# Tuning a two-helix minibinder against BsSco

The target is BsSco from Cesiribacter andamanensis: MAGCNRQSDQELPIWGERSTQGTDTVYHSIRNFAFYNQDSARISDQTVAGKVYVADFFFTSCPSICIEMAKQMLRVWERFGQHPDFMILSHSLDPEFDTQPVLKQYARGLGVPDGGSWHFLTGGETDVYELGQQQYFVTAKQDQKAPGGVLHSGAFVLVDQQGRIRGVYDGTDPARVDQLMLDIQKLLPPAGQ

The starting design is a 63-residue minibinder: NAAEAYKRAERIYRILARAYRRELEKRRRNGESEPRIERFLEFMAETYEEEAEMYRRKRKAAQ

Folding the sequences together gives this model.
């Protein structure tokens, strides 16, 4: 508890394991991923470089928990979606069913405009389950007892301009999403700059 | 077999459309009056119904 808020340049903790190379501290960072969004654009770690983003994991055949998560992410998008240095990455856990046309209809249903900063991701070279478990530290696995055959957390993961995890929030809990939005604001320059 | 794949797709989309309508009904019973979310659930249900009909037509064309 004491001392963890003494990093003068950030105000938010950095999540994940740390290592040392020589005298430098090396922090965990999200990298080396590539997917396609609902508009067939390639979205990779290069796309988000230098930006703050929130990631979550969903699938369209889950109209219960994923709907609550979508409702909460709409709040985030409505507040920050116009900021040039902010993005949302929503990763499908069922890329075989959630094709680009399926995700395009999903985005349209949510009122997300074409070419915006909220990307619904499928396909590509990256195993989304490995990405979620190994890099975002969220649980996503196959489970025949769960709706749609997939068990996943409702986590929203806040990632800073350097690819570092700055917070993990229950995306079904409005109070936790309120805190997420305060934390996004800490990482972004003020609006109009 | 293309016809069998289309039949399976048709069935899956019909099941998903029903799941979205069931979620809408559940929210209405619980007094969760959120017009934006209700419109979304209706939109997804209708979209999946249209997808099911498209695959039905493809199945019939492939015999």
């Amino acid at each position: 508890m004491a001392g963890c808020n003494r990093q003068s340049d950030q105000e938010l903790p950095i999540w994940g394991e740390r290592s040392t190379q020589g005298t430098d501290t090396v922090y965990h960072s999200i990298r080396n991923f590539a997917f396609y969004n609902q508009d067939s654009a390639r979205i990779s770690d290069q796309t988000v470089a230098g930006k703050v983003y929130v990631a979550d994991f969903f699938f369209t055949s889950c109209p219960s928990i994923c709907i609550e998560m979508a409702k909460q992410m709409l709040r985030v998008w409505e507040r920050f979606g116009q900021h040039p240095d902010f993005m949302i990455l929503s990763h499908s856990l069922d890329p075989e069913f959630d094709t680009q046309p399926v995700l395009k209809q999903y985005a349209r249903g949510l009122g997300v405009p074409d070419g915006g900063s909220w990307h619904f991701l499928t396909g590509g070279e990256t195993d989304v389950y490995e990405l979620g478990q190994q890099q975002y530290f969220v649980t996503a696995k196959q489970d025949q007892k769960a709706p749609g055959g997939v068990l996943h957390s409702g986590a929203f993961v806040l990632v800073d301009q350097q690819g570092r995890i700055r917070g993990v929030y229950d995306g079904t809990d409005p109070a936790r999403v309120d805190q997420l939005m305060l934390d996004i604001q800490k990482l972004l320059p003020p609006a109009g700059q | 077999n293309a016809a069998e794949a289309y039949k399976r797709a048709e069935r899956i989309y019909r099941i998903l459309a029903r799941a979205y309508r069931r979620e809408l009904e559940k929210r209405r019973r619980n007094g969760e009056s959120e017009p934006r979310i209700e419109r979304f659930l209706e939109f997804m249900a209708e979209t999946y119904e249209e997808e099911a009909e498209m695959y039905r037509r493809k199945r019939k064309a492939a015999q």

On the target, the site combines loop residues T60, S61, P63, D94 and F97 with helical stretches spanning S64 to E78 and V102 to L110. The binder's first helix lies along the loop residues, while its second meets target I67, Q105, Y106, G109 and L110. Below, residues numbered 60 or higher are the target's, and lower numbers are the binder's.

All structures and changes in binding here are predicted, not measured. Each trial mutates the current lead, initially the starting design, and is compared with it.

## Y20L+E23I

Is the Y20L+E23I variant predicted to bind more tightly than the current lead? No, binding is weaker. In the first helix, Y20 hydrogen-bonds to the backbone of target T60, and both Y20 and E23 rest against P63. The variant cannot be placed reliably on the target, so its contacts are unknown, and neither mutation can be singled out.

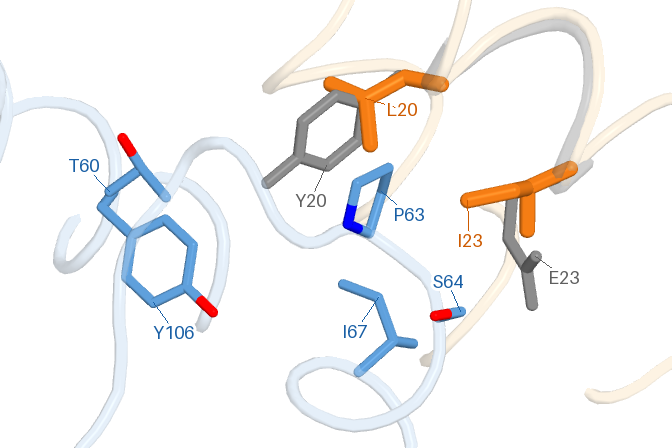
Y20L+E23I overlaid on the earlier design's pose near target T60 and P63, with old side chains gray, new ones orange and target residues blue. The close-ups each come from a single predicted structure, whose polar contacts are dashed; the text follows the consensus of the predictions, so the two can differ.

## Y20V

Would Y20V make the modelled complex more or less stable? Less stable, and again the binding geometry is uncertain. Valine is probably too short to replace the aromatic ring against target P63, and it has no hydroxyl to offer T60.

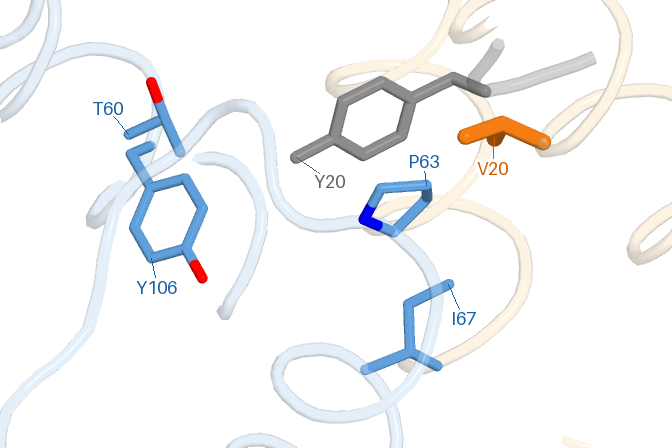
Y20V beside target T60, P63, I67 and Y106.

## Y48W

What is the predicted binding outcome of Y48W? A large improvement. Y48, in the second helix, hydrogen-bonds to target T60. Tryptophan gives up that bond but nestles against T60, F97 and V102, and its broader ring probably covers this mostly nonpolar patch better. The variant becomes the current lead.

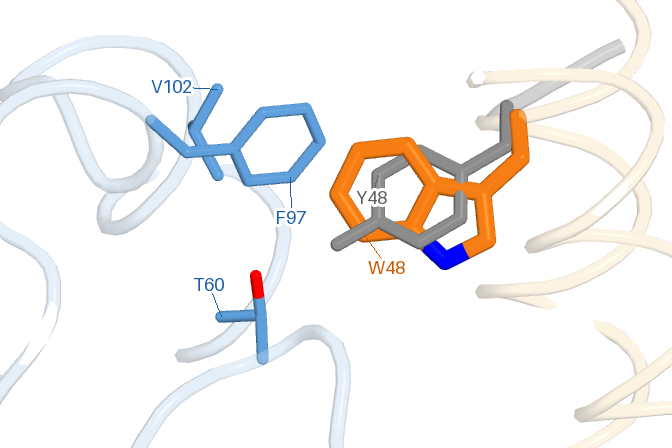
Y48W with target T60, F97 and V102.

## E34A+F40R

What is the expected affinity change for E34A+F40R? A large decrease. In the current lead, loop residue E34 forms a salt bridge with target K71, while F40 in the second helix sits among I67, Y106, G109 and L110. The variant has no dependable placement. Putting a charge in that nonpolar patch is plausibly costly, though the salt bridge is removed at the same time.

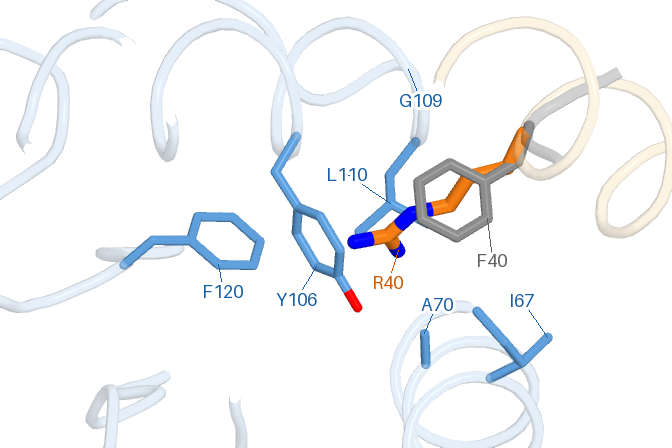
F40R overlaid on the earlier design's pose near target I67, Y106, G109 and L110.

## M54E

Does M54E tighten predicted binding? No, it is essentially unchanged. Neither methionine nor glutamate at this second-helix position keeps in contact with the target, which likely explains why the added charge matters so little.

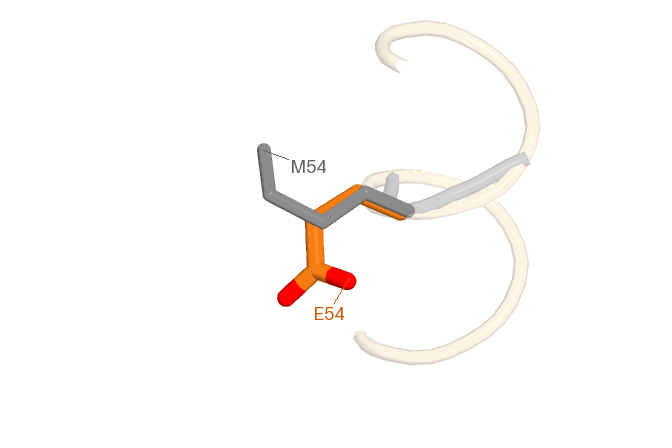
M54E, with no target residue close enough to be drawn.

## R27I

With R27I, is the computed complex more or less stable? Less stable. R27, in the first helix, touches target I67 and forms a salt bridge with E68, although it also lies near the positive K71. Isoleucine makes no lasting contact. Binder E23 newly meets S64, but that apparently cannot make up for the lost charge pair.

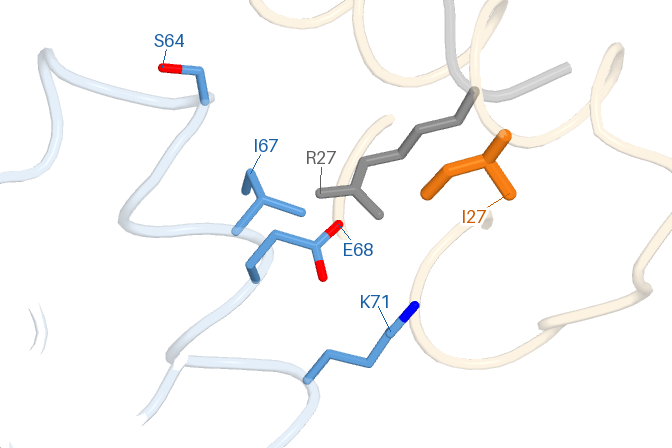
R27I near target S64, I67, E68 and K71.

## A19L

How does predicted binding respond to A19L? With a reduction. A19, in the first helix, only grazes target P63, whereas leucine presses against it. The contacts do not explain the loss, but they show that more contact need not mean a better design.

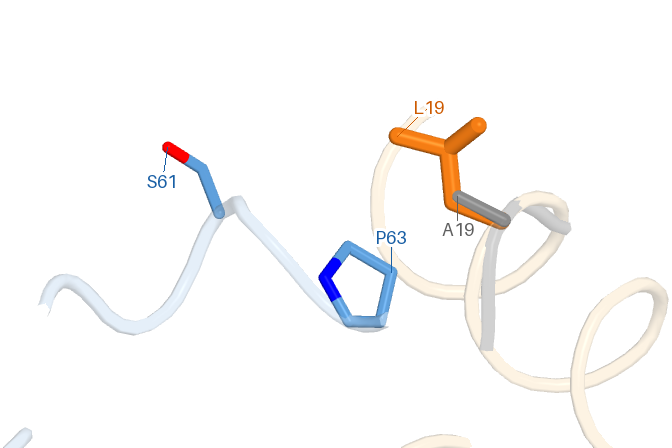
A19L beside target S61 and P63.

## E34D+T47M

What affinity change is expected from E34D+T47M? None to speak of. The shorter aspartate still touches target K71 but loses the salt bridge, and methionine lies against Q105 as threonine does. Elsewhere, binder F43 loses R108, and W48 loses T60 and V102. The mutations could each be neutral or could offset one another.

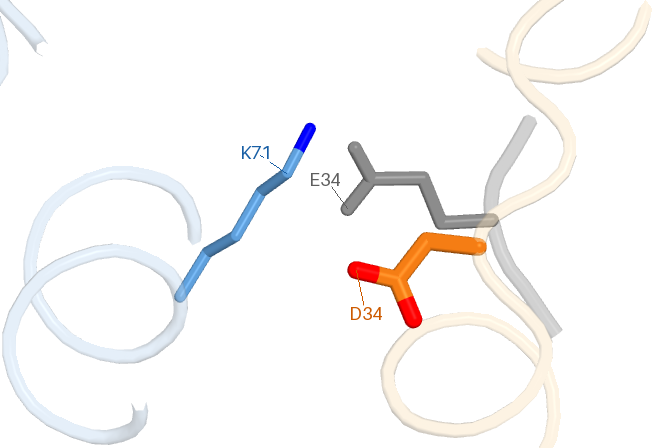
E34D next to target K71.

## L41I

Is the L41I variant modelled to bind more tightly than the current lead? Yes, it is. Both side chains lie against target I67 from the second helix, and binder F40 now loses its own contact with I67. Isoleucine's branching may fit the spot better, though the contacts alone do not account for the gain. L41I joins Y48W in the current lead.

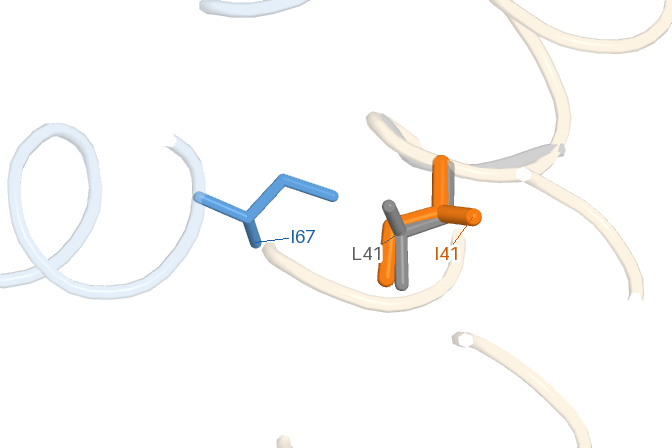
L41I against target I67.

## I12R+T47V

Would I12R+T47V leave the predicted complex more or less stable? More stable. I12, in the first helix, only brushes target F97, while arginine lies along that ring and forms a salt bridge with D94. Valine keeps threonine's contact with Q105, with a methyl in place of the hydroxyl. The new charge pair is an appealing explanation, but neither mutation is tried alone. Both are carried forward.

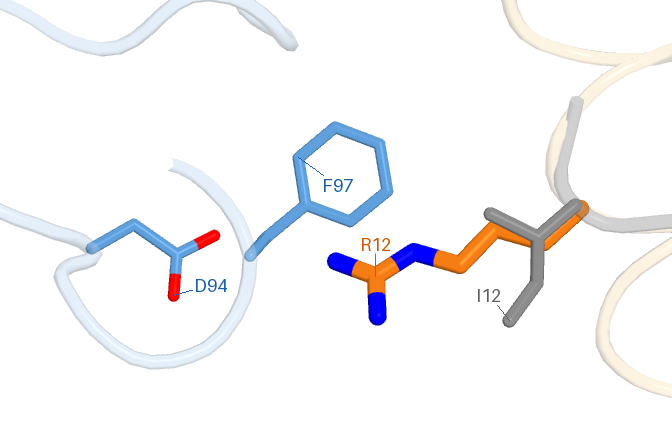
I12R with target D94 and F97.

## F43V

What is the computed binding outcome of F43V? A reduction. From the second helix, F43 spreads across target Q105, R108 and G109, whereas valine only just reaches G109. Binder M44 picks up Q105, but W48 loses F97. A broad side chain seems necessary to cover this stretch of target helix.

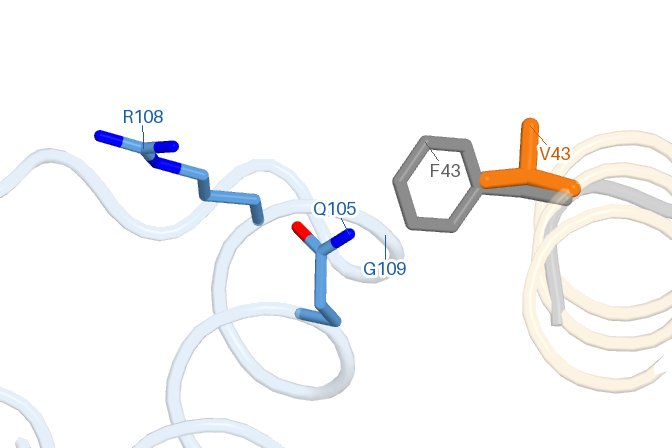
F43V facing target Q105, R108 and G109.

## F40V

How is affinity expected to change with F40V? It drops sharply. F40 rests on target Y106, G109 and L110, and with valine there the binder has no trustworthy placement. Since valine is also nonpolar, the ring's size and shape probably matter as well as its hydrophobicity.

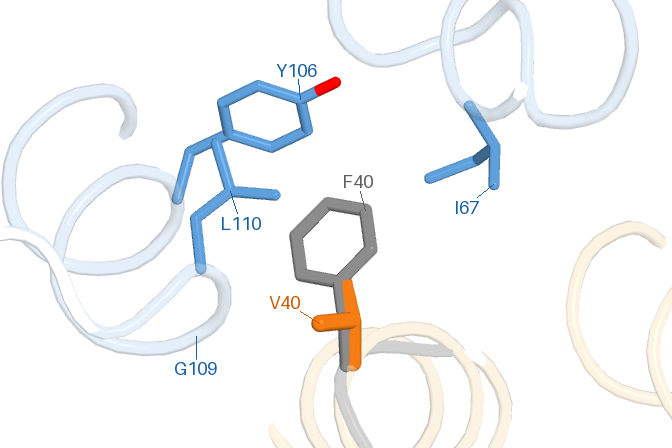
F40V near target I67, Y106, G109 and L110.

## F40Q+M44Y

Does F40Q+M44Y bind more tightly in the prediction? No, binding is far weaker. Glutamine gives up the ring's nonpolar contacts, instead touching target I67 and hydrogen-bonding to K71 and the G109 backbone. Tyrosine keeps methionine's contact with Y106, bonds to its backbone, and adds I67 and G109. Binder E34 loosens against K71, and R36 loses L74.

The new hydrogen bonds may be poor payment for the missing phenylalanine. That fits the other F40 variants, although M44Y could share the blame.

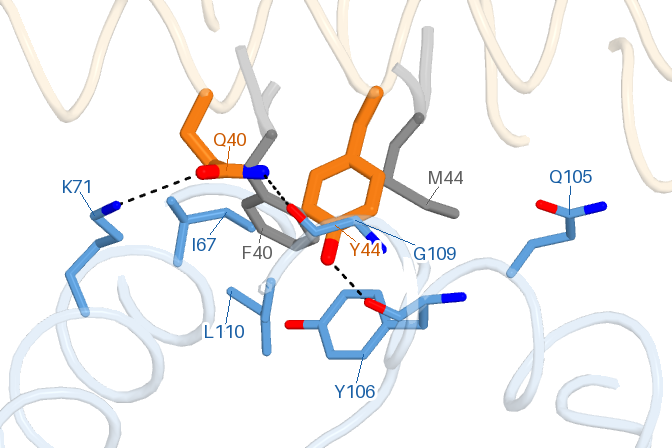
F40Q+M44Y among target I67, K71, Y106, G109 and L110.

## R27K

Is the modelled complex more or less stable with R27K? About equally stable, so the current lead stays. Lysine preserves the salt bridge with target E68 and avoids the close approach to K71, while binder E34 makes less contact with K71. Together with R27I, this suggests that position 27 needs a positive charge that can reach E68.

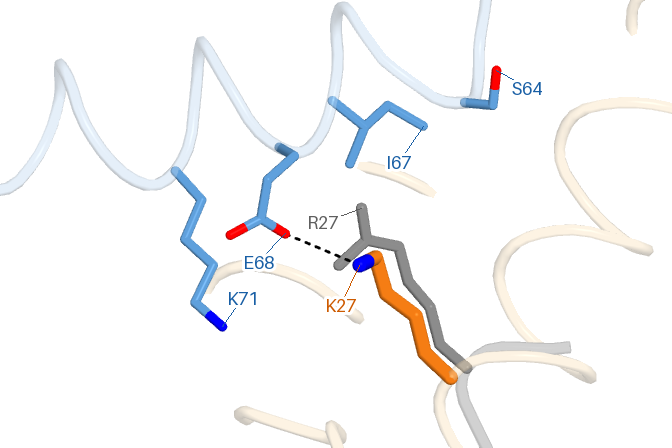
R27K near target E68 and K71.

## L16S

What does L16S do to predicted binding? There is no meaningful shift. L16, in the first helix, leans on target S61 and F97, while serine only skims S61. Binder Y13 gains a hydrogen bond to the F97 backbone and a contact with V102, and A19 settles against P63. Meanwhile F43 loses R108 and W48 loses F97. These gains and losses may balance out.

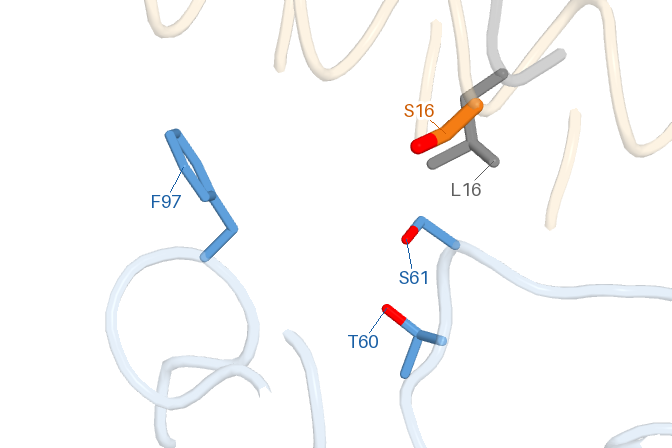
L16S beside target T60, S61 and F97.

## Y20F

What is the expected affinity change for Y20F? Nothing appreciable. Phenylalanine loses the hydrogen bond to the target's T60 backbone, but keeps P63 and I67 and adds S61 and C62. Given the losses with Y20V and Y20L+E23I, the aromatic ring appears to matter more than the hydroxyl.

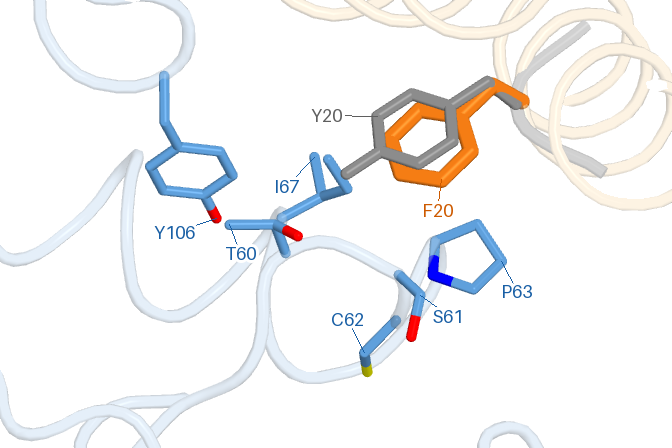
Y20F with target T60, S61, C62, P63 and I67.

## E34D

Is E34D alone predicted to bind more tightly than the current lead? No, binding is about the same. Aspartate loses the salt bridge and scarcely reaches target K71. Binder E32 comes near the like-charged E68, and R36 loses a hydrogen bond to the L110 backbone. As with E34D+T47M, the K71 bridge looks dispensable, perhaps because water competes for such charges.

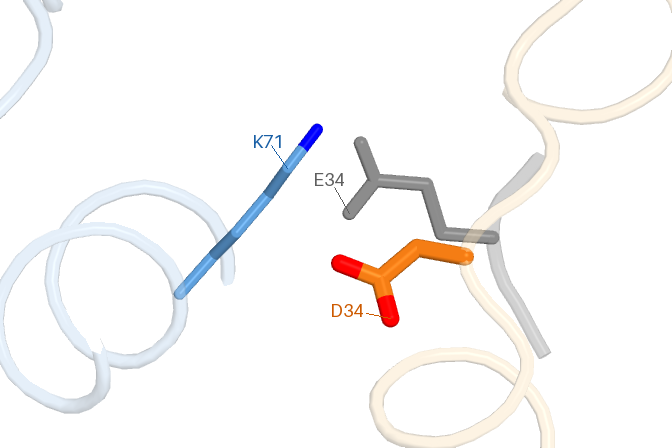
E34D near target K71.

## The resulting design

The best design overall is I12R+L41I+T47V+Y48W: NAAEAYKRAERRYRILARAYRRELEKRRRNGESEPRIERFIEFMAEVWEEEAEMYRRKRKAAQ

It is predicted to bind far better than the starting design, and its interface is modelled with confidence.

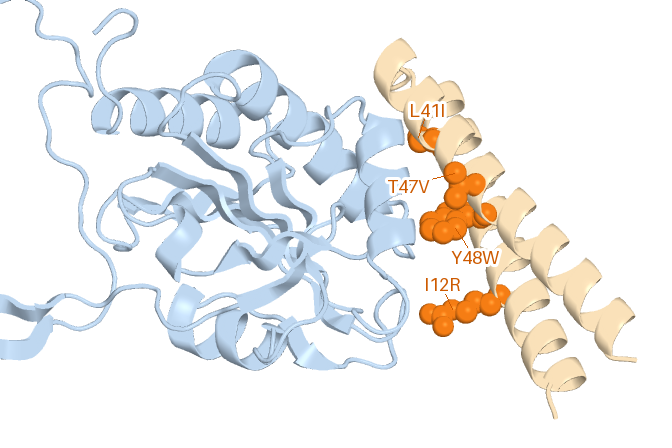
The final complex, with the target pale blue, the binder pale orange and side chains that differ from the start as orange spheres.

## What BsSco wants from a binder

The predictions favor an interface carried by aromatic side chains. On the binder, that means tryptophan at 48 against target T60, F97 and V102, phenylalanine at 40 against Y106, G109 and L110, and phenylalanine at 43 across Q105, R108 and G109. Either tyrosine or phenylalanine suits position 20, over P63.

Around these rings, they favor isoleucine at 41 against target I67, and arginine or lysine at 27 to pair with E68. Arginine at 12, reaching D94, and valine at 47 are supported only as a pair. Binder positions 16, 34 and 54 tolerate serine, aspartate and glutamate, respectively.

The predictions argue against shrinking the rings at 20, 40 or 43 to valine, replacing the charge at 27 with isoleucine, or enlarging A19 to leucine. Above all, they favor keeping F40, since every variant that replaces it is computed to bind far more weakly, even one that adds hydrogen bonds.